# Exploring a minibinder's interface with ThiS

The surface this binder covers is a stretch of β-sheet rich in hydrophobic side chains, bordered by loops that mix nonpolar and charged residues. It belongs to the thiamine biosynthesis protein ThiS from Candidatus Wallbacteria. The binder is a helical protein of 85 residues.

Target sequence: MKFKLTLLLNDISHIQKMECVRPLGAPGEFELVMPENAAASGPEGRVTVAGLLAFLGIDPEKDVIFVIINKKITFADVELHDLDHVELLAAVDGG

Starting binder: SRRKRLALKVFKDYLEEEVRENGEIDYDIVVRSFERMRRGGITKKSIEKVLDELARESPDFTPDMIREMKEILDEEYKDHPELNQ

The predicted pose of the binder on its target:
């Protein structure tokens, strides 16, 4: 399963090092190719926002103000589909 | 901060698009968005400014829509006086 990620987070260094994450050229923009075993880790084999964030090591309660799926503000229980555009916006920077 | 201004812009743009496309507001999304912004340290006044801008700049937002969103905002921030600046 493949996603476009736009990561406007305080620290993405651990995500940038992941084998399945490839930069797309624009700052903060990546392609994620989620492994089949990670895609099957969700309830009943479904991939959710919560599952994706856990896979990326992101705490949606502390690290993110908004999750945006295909230009719509959404929340952690939403199902993801192949080729979805996932944007994550950080909660607070230091000013 | 830059991140706070971006969150406010994302929220404003979302509302403008939703009202333009659908003629109505999903107030559950508004409630959740205000909660997320409050937890992110965004002040009540910053959000009020966005709502006032929408009321002034966009004919698609009725006074009733703005009033309802302000009531939701008041409720979400009532126990957080540190963010009423």
């Amino acid at each position: 399963m493949k996603f476009k990620l736009t990561l406007l987070l305080n620290d993405i260094s651990h995500i940038q090092k992941m084998e399945c994450v490839r930069p797309l050229g624009a700052p903060g923009e990546f392609e994620l190719v989620m492994p089949e075993n990670a895609a099957a880790s969700g309830p009943e084999g479904r991939v959710t926002v919560a599952g994706l964030l856990a896979f990326l090591g992101i705490d949606p309660e502390k690290d993110v103000i908004f999750v945006i799926i295909n230009k719509k503000i959404t929340f952690a229980d939403v199902e993801l589909h192949d080729l979805d555009h996932v944007e994550l916006l950080a909660a607070v920077d230091g000013g | 901060s830059r991140r706070k201004r971006l969150a406010l812009k994302v929220f404003k743009d979302y509302l403008e698009e939703e009202v333009r496309e659908n003629g109505e507001i999903d107030y559950d999304i508004v409630v959740r968005s205000f909660e997320r912004m409050r937890r992110g340290g965004i002040t009540k006044k910053s959000i009020e400014k966005v709502l006032d801008e929408l009321a002034r700049e966009s004919p698609d937002f009725t006074p009733d829509m703005i009033r309802e969103m302000k009531e939701i905002l008041d409720e979400e921030y009532k126990d957080h006086p540190e963010l009423n600046q």

All structures here are predictions, and every shift in binding is calculated from them, not measured.

At the start, the binder's helix 1 lays V10 against target F66, I68 and I73. From helix 2, S33 and M37 meet target F66, while R36 forms a salt bridge with target E61 and hydrogen bonds to the nearby backbone. Each step changes the template, meaning the best design so far, and is compared with it.

## Step 1: G41W

Binder G41, in the loop after helix 2, only grazes target V92. Replacing it with tryptophan leaves the calculation indifferent, and the template stands. The large ring finds no lasting partner on ThiS, which probably explains why the added bulk earns nothing.

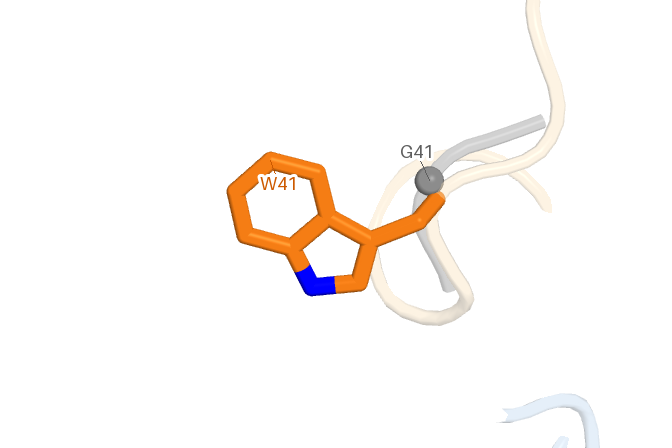
G41W, with no target residue near enough to draw; close-ups show the old side chain in gray, the new one in orange and target residues in blue. Here and below, any dashes link polar atoms that lie close in one sampled model; a bond that most other predictions lack is treated as absent in the text.

## Step 2: L6M and Y14N

On helix 1, L6 rests against target L89 and Y14 against target I73. Changing them to methionine and asparagine is neither favored nor disfavored, so neither is kept.

M6 still meets L89. N14 touches target K72 and I73 and hydrogen bonds to the I73 backbone, while binder I29 loses target F75. Gains and losses may cancel, though the two changes cannot be judged separately.

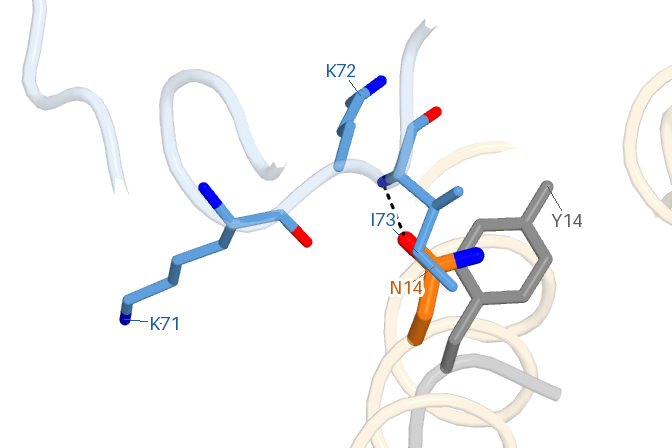
Y14N beside target K71, K72 and I73.

## Step 3: L6V

Binder L6, the neighbor of target L89, now shrinks to valine. The calculation rates this level with the template. V6 still reaches L89, although binder V10 slips off target F66. Position 6 appears to accept hydrophobic side chains of several shapes.

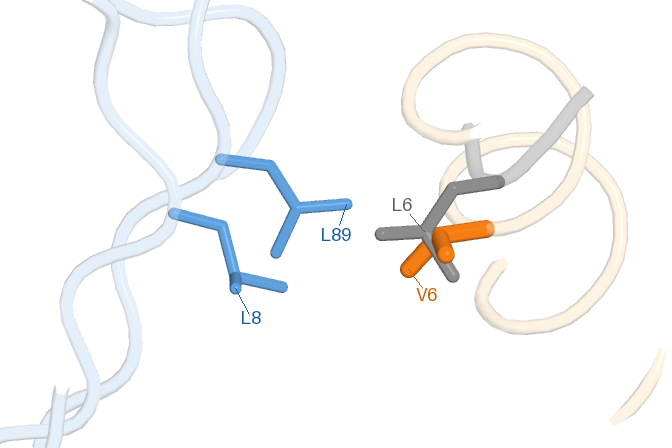
L6V with target L8 and L89.

## Step 4: S33E

S33, a small residue on helix 2, sits against the ring of target F66. Glutamate here is strongly disfavored by the calculation and is discarded.

The model can no longer place the binder reliably, so there are no new contacts to read. A likely cause is that a longer, charged side chain neither fits the space nor stays hydrated against this nonpolar surface.

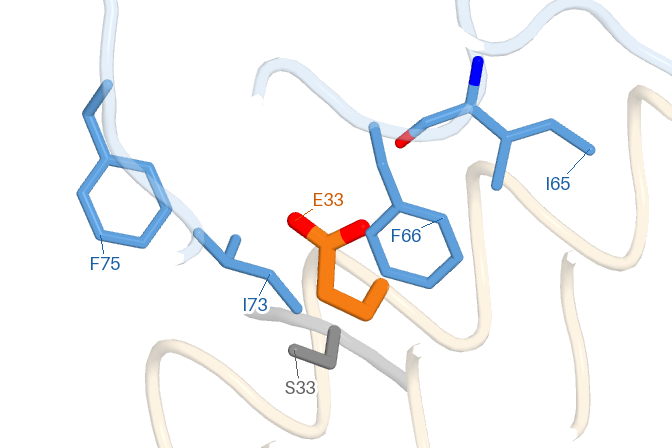
S33E with target I65, F66, I73 and F75.

## Step 5: K49R

K49, on helix 3, has no consistent contact with ThiS. Exchanging it for arginine makes no appreciable difference to predicted binding. The arginine also stays off the target, as might be expected of a conservative swap outside the interface. Binder M37 picks up target I65, without evident benefit.

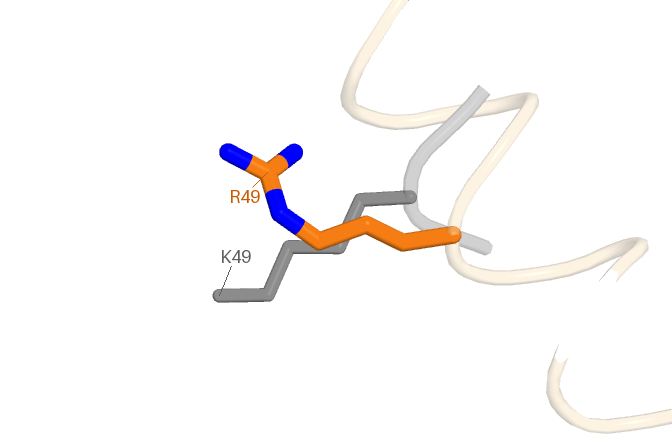
K49R, with no target residue close enough to show.

## Step 6: A7V and I29L

A7 on helix 1 lightly brushes target I65, F66 and L89, and I29 on helix 2 leans on target F75. With valine and leucine in their places, the result is a tie and the template is retained.

V7 settles against target I65 and F66, and L29 shifts to target I73. Binder V10 trades target F66 for L89. The pair seems to redistribute hydrophobic contact without improving the fit.

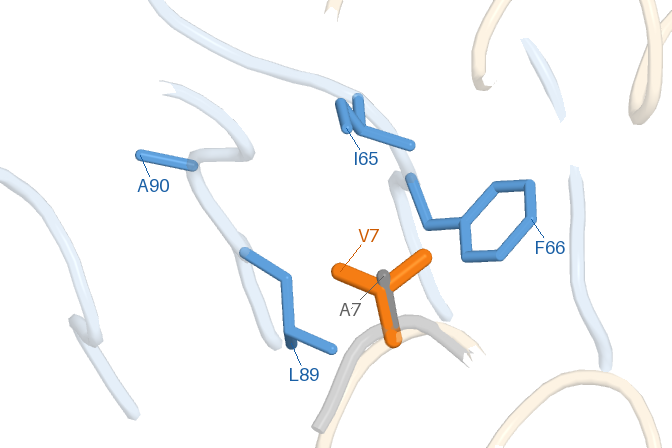
A7V among target I65, F66, L89 and A90.

## Step 7: F11K

F11 on helix 1 makes only glancing contact with target I73. The calculation disfavors lysine in its place, and the change is dropped.

No dependable binding arrangement emerges. So slight a contact hardly explains the loss, but the phenylalanine may also support the binder's own helix packing, a job that would suit a charged residue poorly.

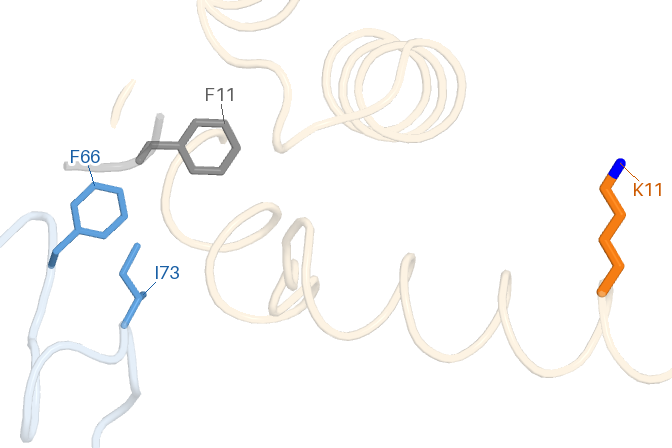
F11K, laid onto the template's pose, with target F66 and I73.

## Step 8: R3H

Near the start of helix 1, R3 skims target L8, L9, N10 and A90. Histidine comes out even with the template. H3 lies more closely against target L8, L9 and A90, so a closer contact does not by itself guarantee better predicted binding.

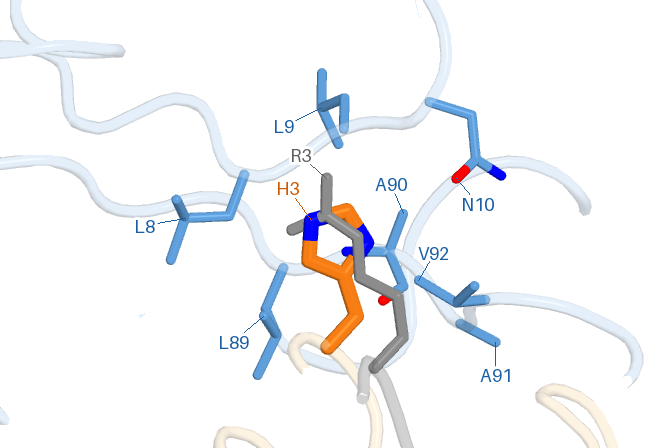
R3H with target L8, L9, N10 and L89 through V92.

## Step 9: R39I

R39 on helix 2 forms a salt bridge with target E61. Changing it to isoleucine is neutral in the calculation. The bridge disappears, and I39 finds nothing to replace it. That charge pair may be worth little, perhaps because binder R36 also pairs with E61.

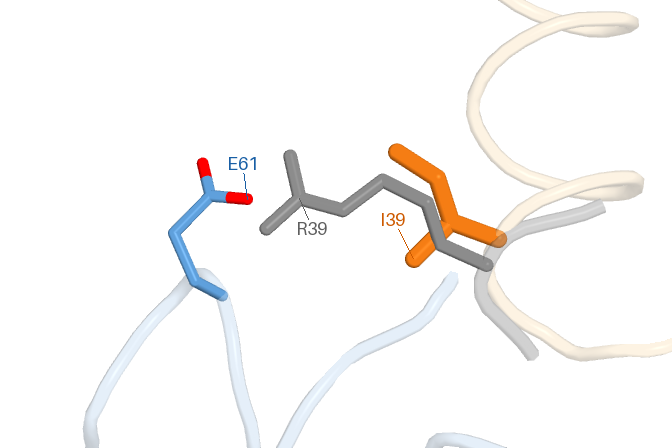
R39I and target E61.

## Step 10: K4R

K4 on helix 1 lies against target V92. Arginine keeps the positive charge, and the calculation shows no preference between them. R4 just brushes target A91 and gives up V92, suggesting that the lysine's contact is dispensable.

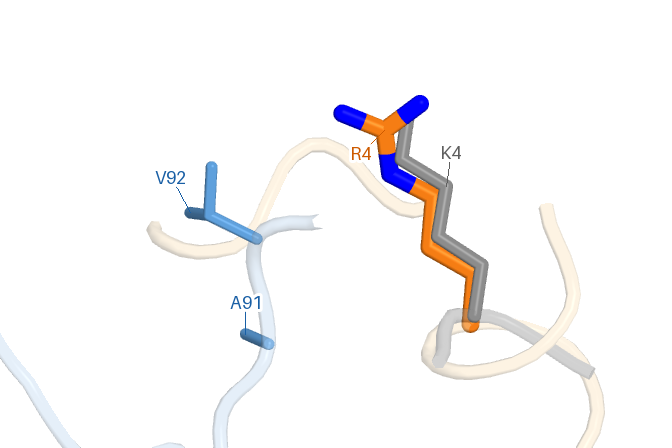
K4R near target A91 and V92.

## Step 11: R3V

Binder R3, loosely associated with target L8, L9, N10 and A90, becomes valine. Predicted binding is essentially unchanged. V3 makes only faint contact with target I65 and A90, so this template apparently needs neither length nor charge at position 3.

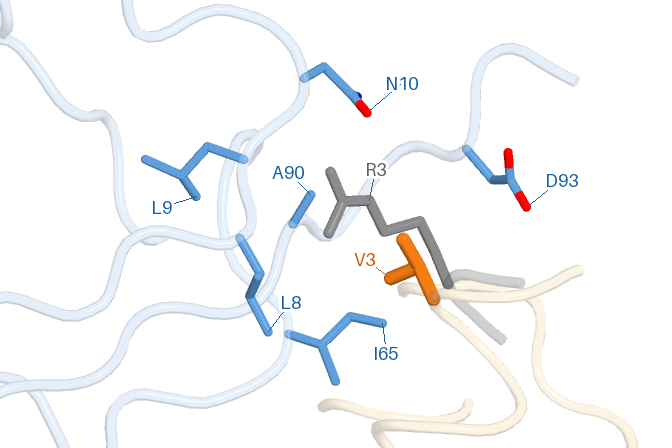
R3V with target L8, L9, N10, I65, A90 and D93.

## Step 12: R2Q

R2, at the tip of helix 1, has no regular partner on the target. Glutamine brings neither a calculated gain nor a loss. Q2 is likewise unengaged, and a new contact between binder I29 and target I73 seems too minor to matter.

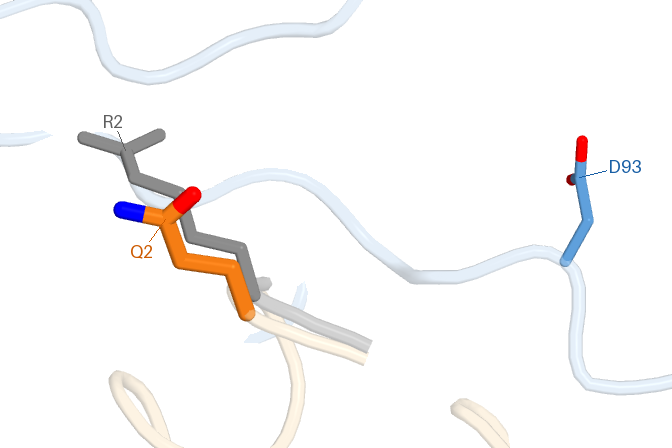
R2Q near target D93.

## Step 13: R3L

Leucine now replaces binder R3 in its light contact with target L8, L9, N10 and A90. The calculation returns another draw, leaving the starting design as the template. L3 rests on target V92. With histidine, valine and leucine all matching arginine, this edge of the interface looks permissive.

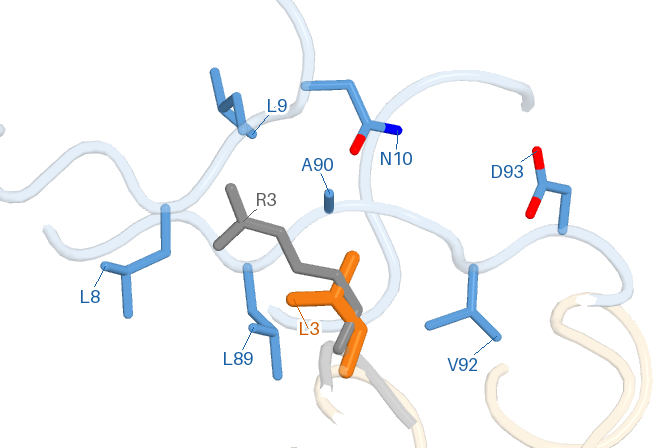
R3L with target L8, L9, N10, L89, A90, V92 and D93.

## Step 14: F11N

Binder F11, only just in reach of target I73, changes to asparagine. This is heavily disfavored by the calculation and is not kept.

As with lysine, the model cannot settle on a trustworthy complex. Asparagine is uncharged, so charge alone cannot account for both results. Losing a large nonpolar side chain is the more plausible common cause.

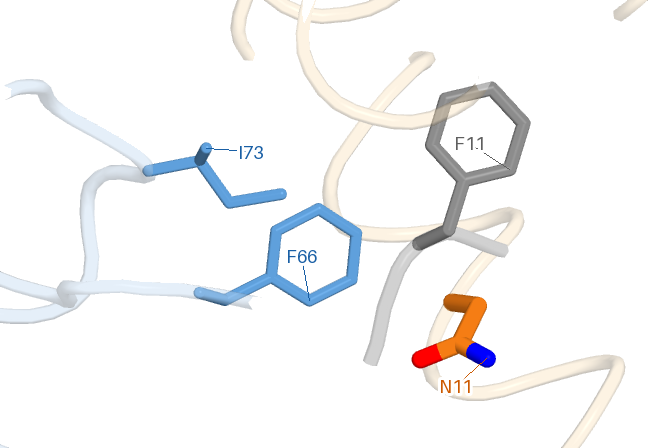
F11N, overlaid on the template's pose, with target F66 and I73.

## Step 15: G40A

G40, at the end of helix 2, grazes target I65 and V92. Alanine is favored by the calculation, and G40A enters the template.

The added methyl group sits against target I65, extending the hydrophobic contact. Alanine also has a greater helix propensity than glycine, so it may steady the end of the helix as it fills a small gap.

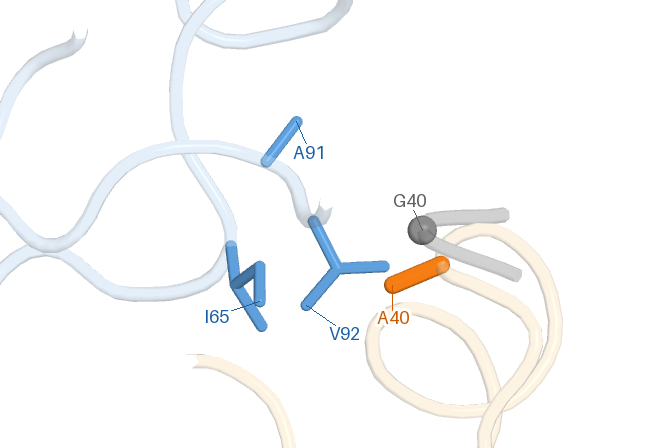
G40A with target I65, A91 and V92.

## Step 16: E17N

E17 on helix 1 makes no persistent contact with ThiS. Asparagine performs about the same in the calculation, so the G40A template stays. N17 does not engage the target either, which is probably why removing the charge matters little.

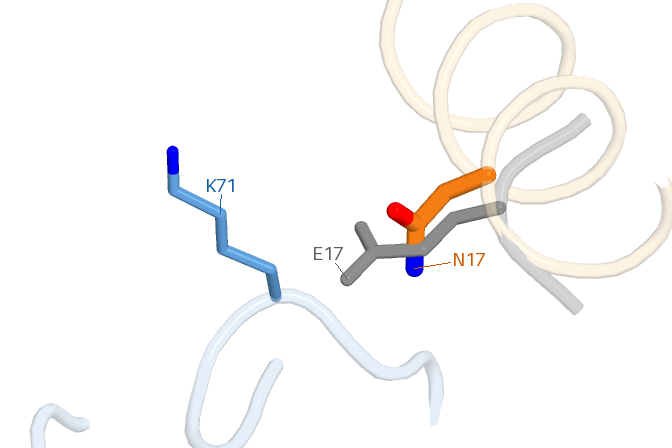
E17N near target K71.

## Step 17: A7Y and I42V

In the current template, binder A7 touches target I65 and F66, while I42, in the loop after helix 2, has no stable target partner. They become tyrosine and valine. The calculation favors the pair, and both are carried forward.

Y7 lies against target I65 and hydrogen bonds to the backbone of target A90, while V42 stays off the target. Binder R36 gains target F75, but binder F11, R39 and A40 lose their respective contacts with target F66, E61 and I65. The hydrogen bond is a tempting explanation, yet this step alone cannot assign credit to either change.

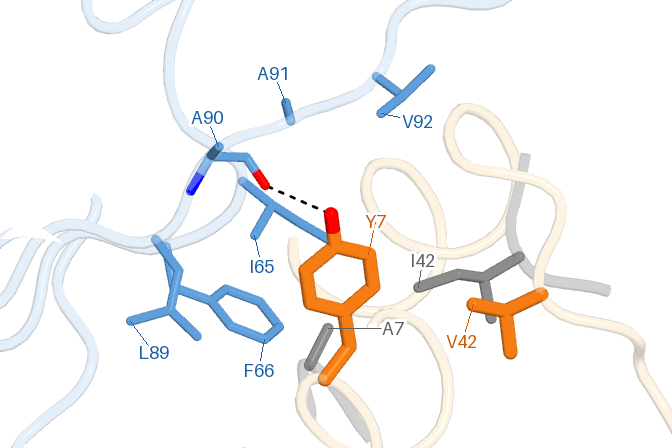
A7Y and I42V with target I65, F66 and L89 through V92.

## Step 18: Y7A

Binder Y7, with its contact to target I65 and its hydrogen bond to target A90, returns to alanine. The reversal is strongly favored by the calculation, giving a new template that carries G40A and I42V.

A7 still touches I65, and the start of helix 1 engages differently. Binder R2 and R3 both meet target L9, and R3 exchanges a hydrogen bond to target N10 for a salt bridge with target D11. A small residue at position 7 may let the helix sit closer to this loop.

This design differs from the step 15 template only by I42V, so the gain across the two steps belongs to the valine, and the tyrosine is a handicap alongside it. V42 has no direct contact to explain its effect; it may adjust how the binder's helices fit together.

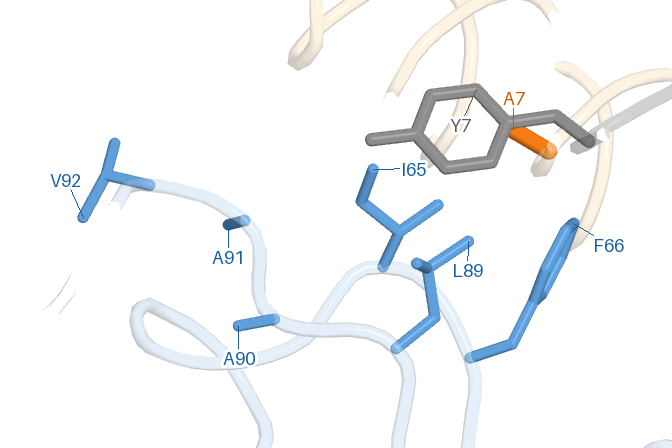
Y7A with target I65, F66 and L89 through V92.

## Step 19: F11Y

Binder F11, now lightly touching target F66 and I73, gains a hydroxyl group by becoming tyrosine. The calculation disfavors this by a wide margin, and phenylalanine stays.

Y11 makes firmer contact with target F66, but binder R2 and R3 let go of target L9, and R3 swaps its salt bridge with target D11 for the hydrogen bond to target N10. Lysine, asparagine and tyrosine all bring a polar group to position 11, which may disturb the packing that positions helix 1.

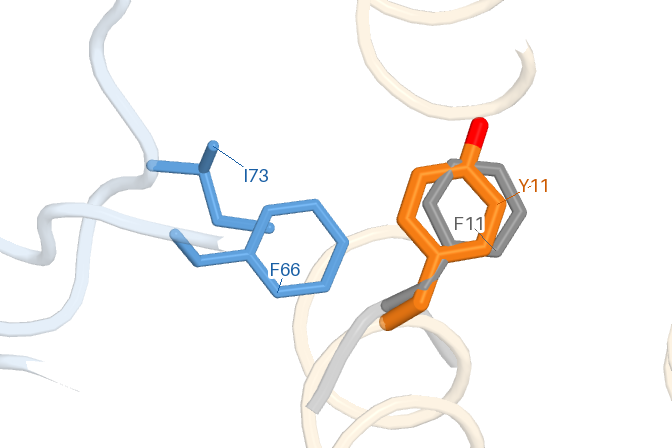
F11Y with target F66 and I73.

## The resulting design: G40A and I42V

The best design is the template from step 18. The calculation strongly favors it over the start, and its interface is predicted with confidence.

Final binder: SRRKRLALKVFKDYLEEEVRENGEIDYDIVVRSFERMRRAGVTKKSIEKVLDELARESPDFTPDMIREMKEILDEEYKDHPELNQ

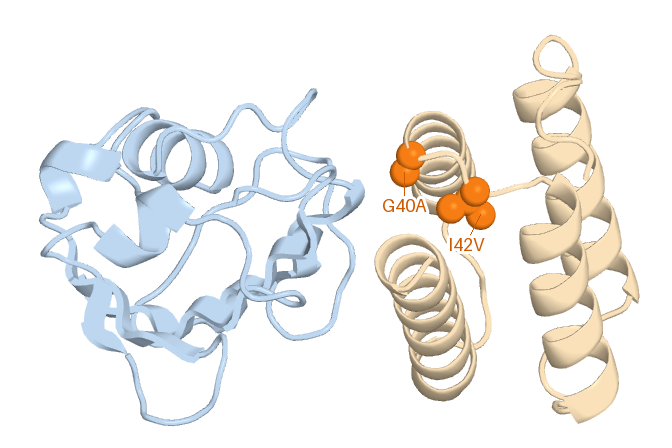
The whole final complex, with the target in pale blue, the binder in pale orange and the side chains that differ from the start as orange spheres.

## What ThiS wants from a binder

The predictions favor a close, mostly nonpolar fit over target I65, F66, I68, I73 and L89. Binder L6, V10 and M37 supply hydrophobic side chains, with some freedom of shape at position 6. Small residues suit the places in between: alanine at 40, serine at 33 and alanine at 7, where valine is tolerated in a paired change. Just behind the interface, the calculation prefers phenylalanine at 11 and valine at 42, probably for their effects on the binder's own shape.

Around that center, binder Y14, I29 and R32 cover target I73 and F75. Complementary charges line the rim: binder R36 and R39 pair with target E61, R3 with target D11, and E18 with target K72. R36 also hydrogen bonds to the target backbone, though no step tests its importance. Positions 2, 3, 4 and 39 tolerate replacement in the starting design, but that freedom may not extend to the final one, where R2 and R3 are more engaged.

The predictions argue against glutamate at binder position 33, polar or charged replacements for F11, and a bulky tyrosine at 7 alongside V42. They reward small adjustments of fit, here one methyl group added at position 40 and one removed at 42.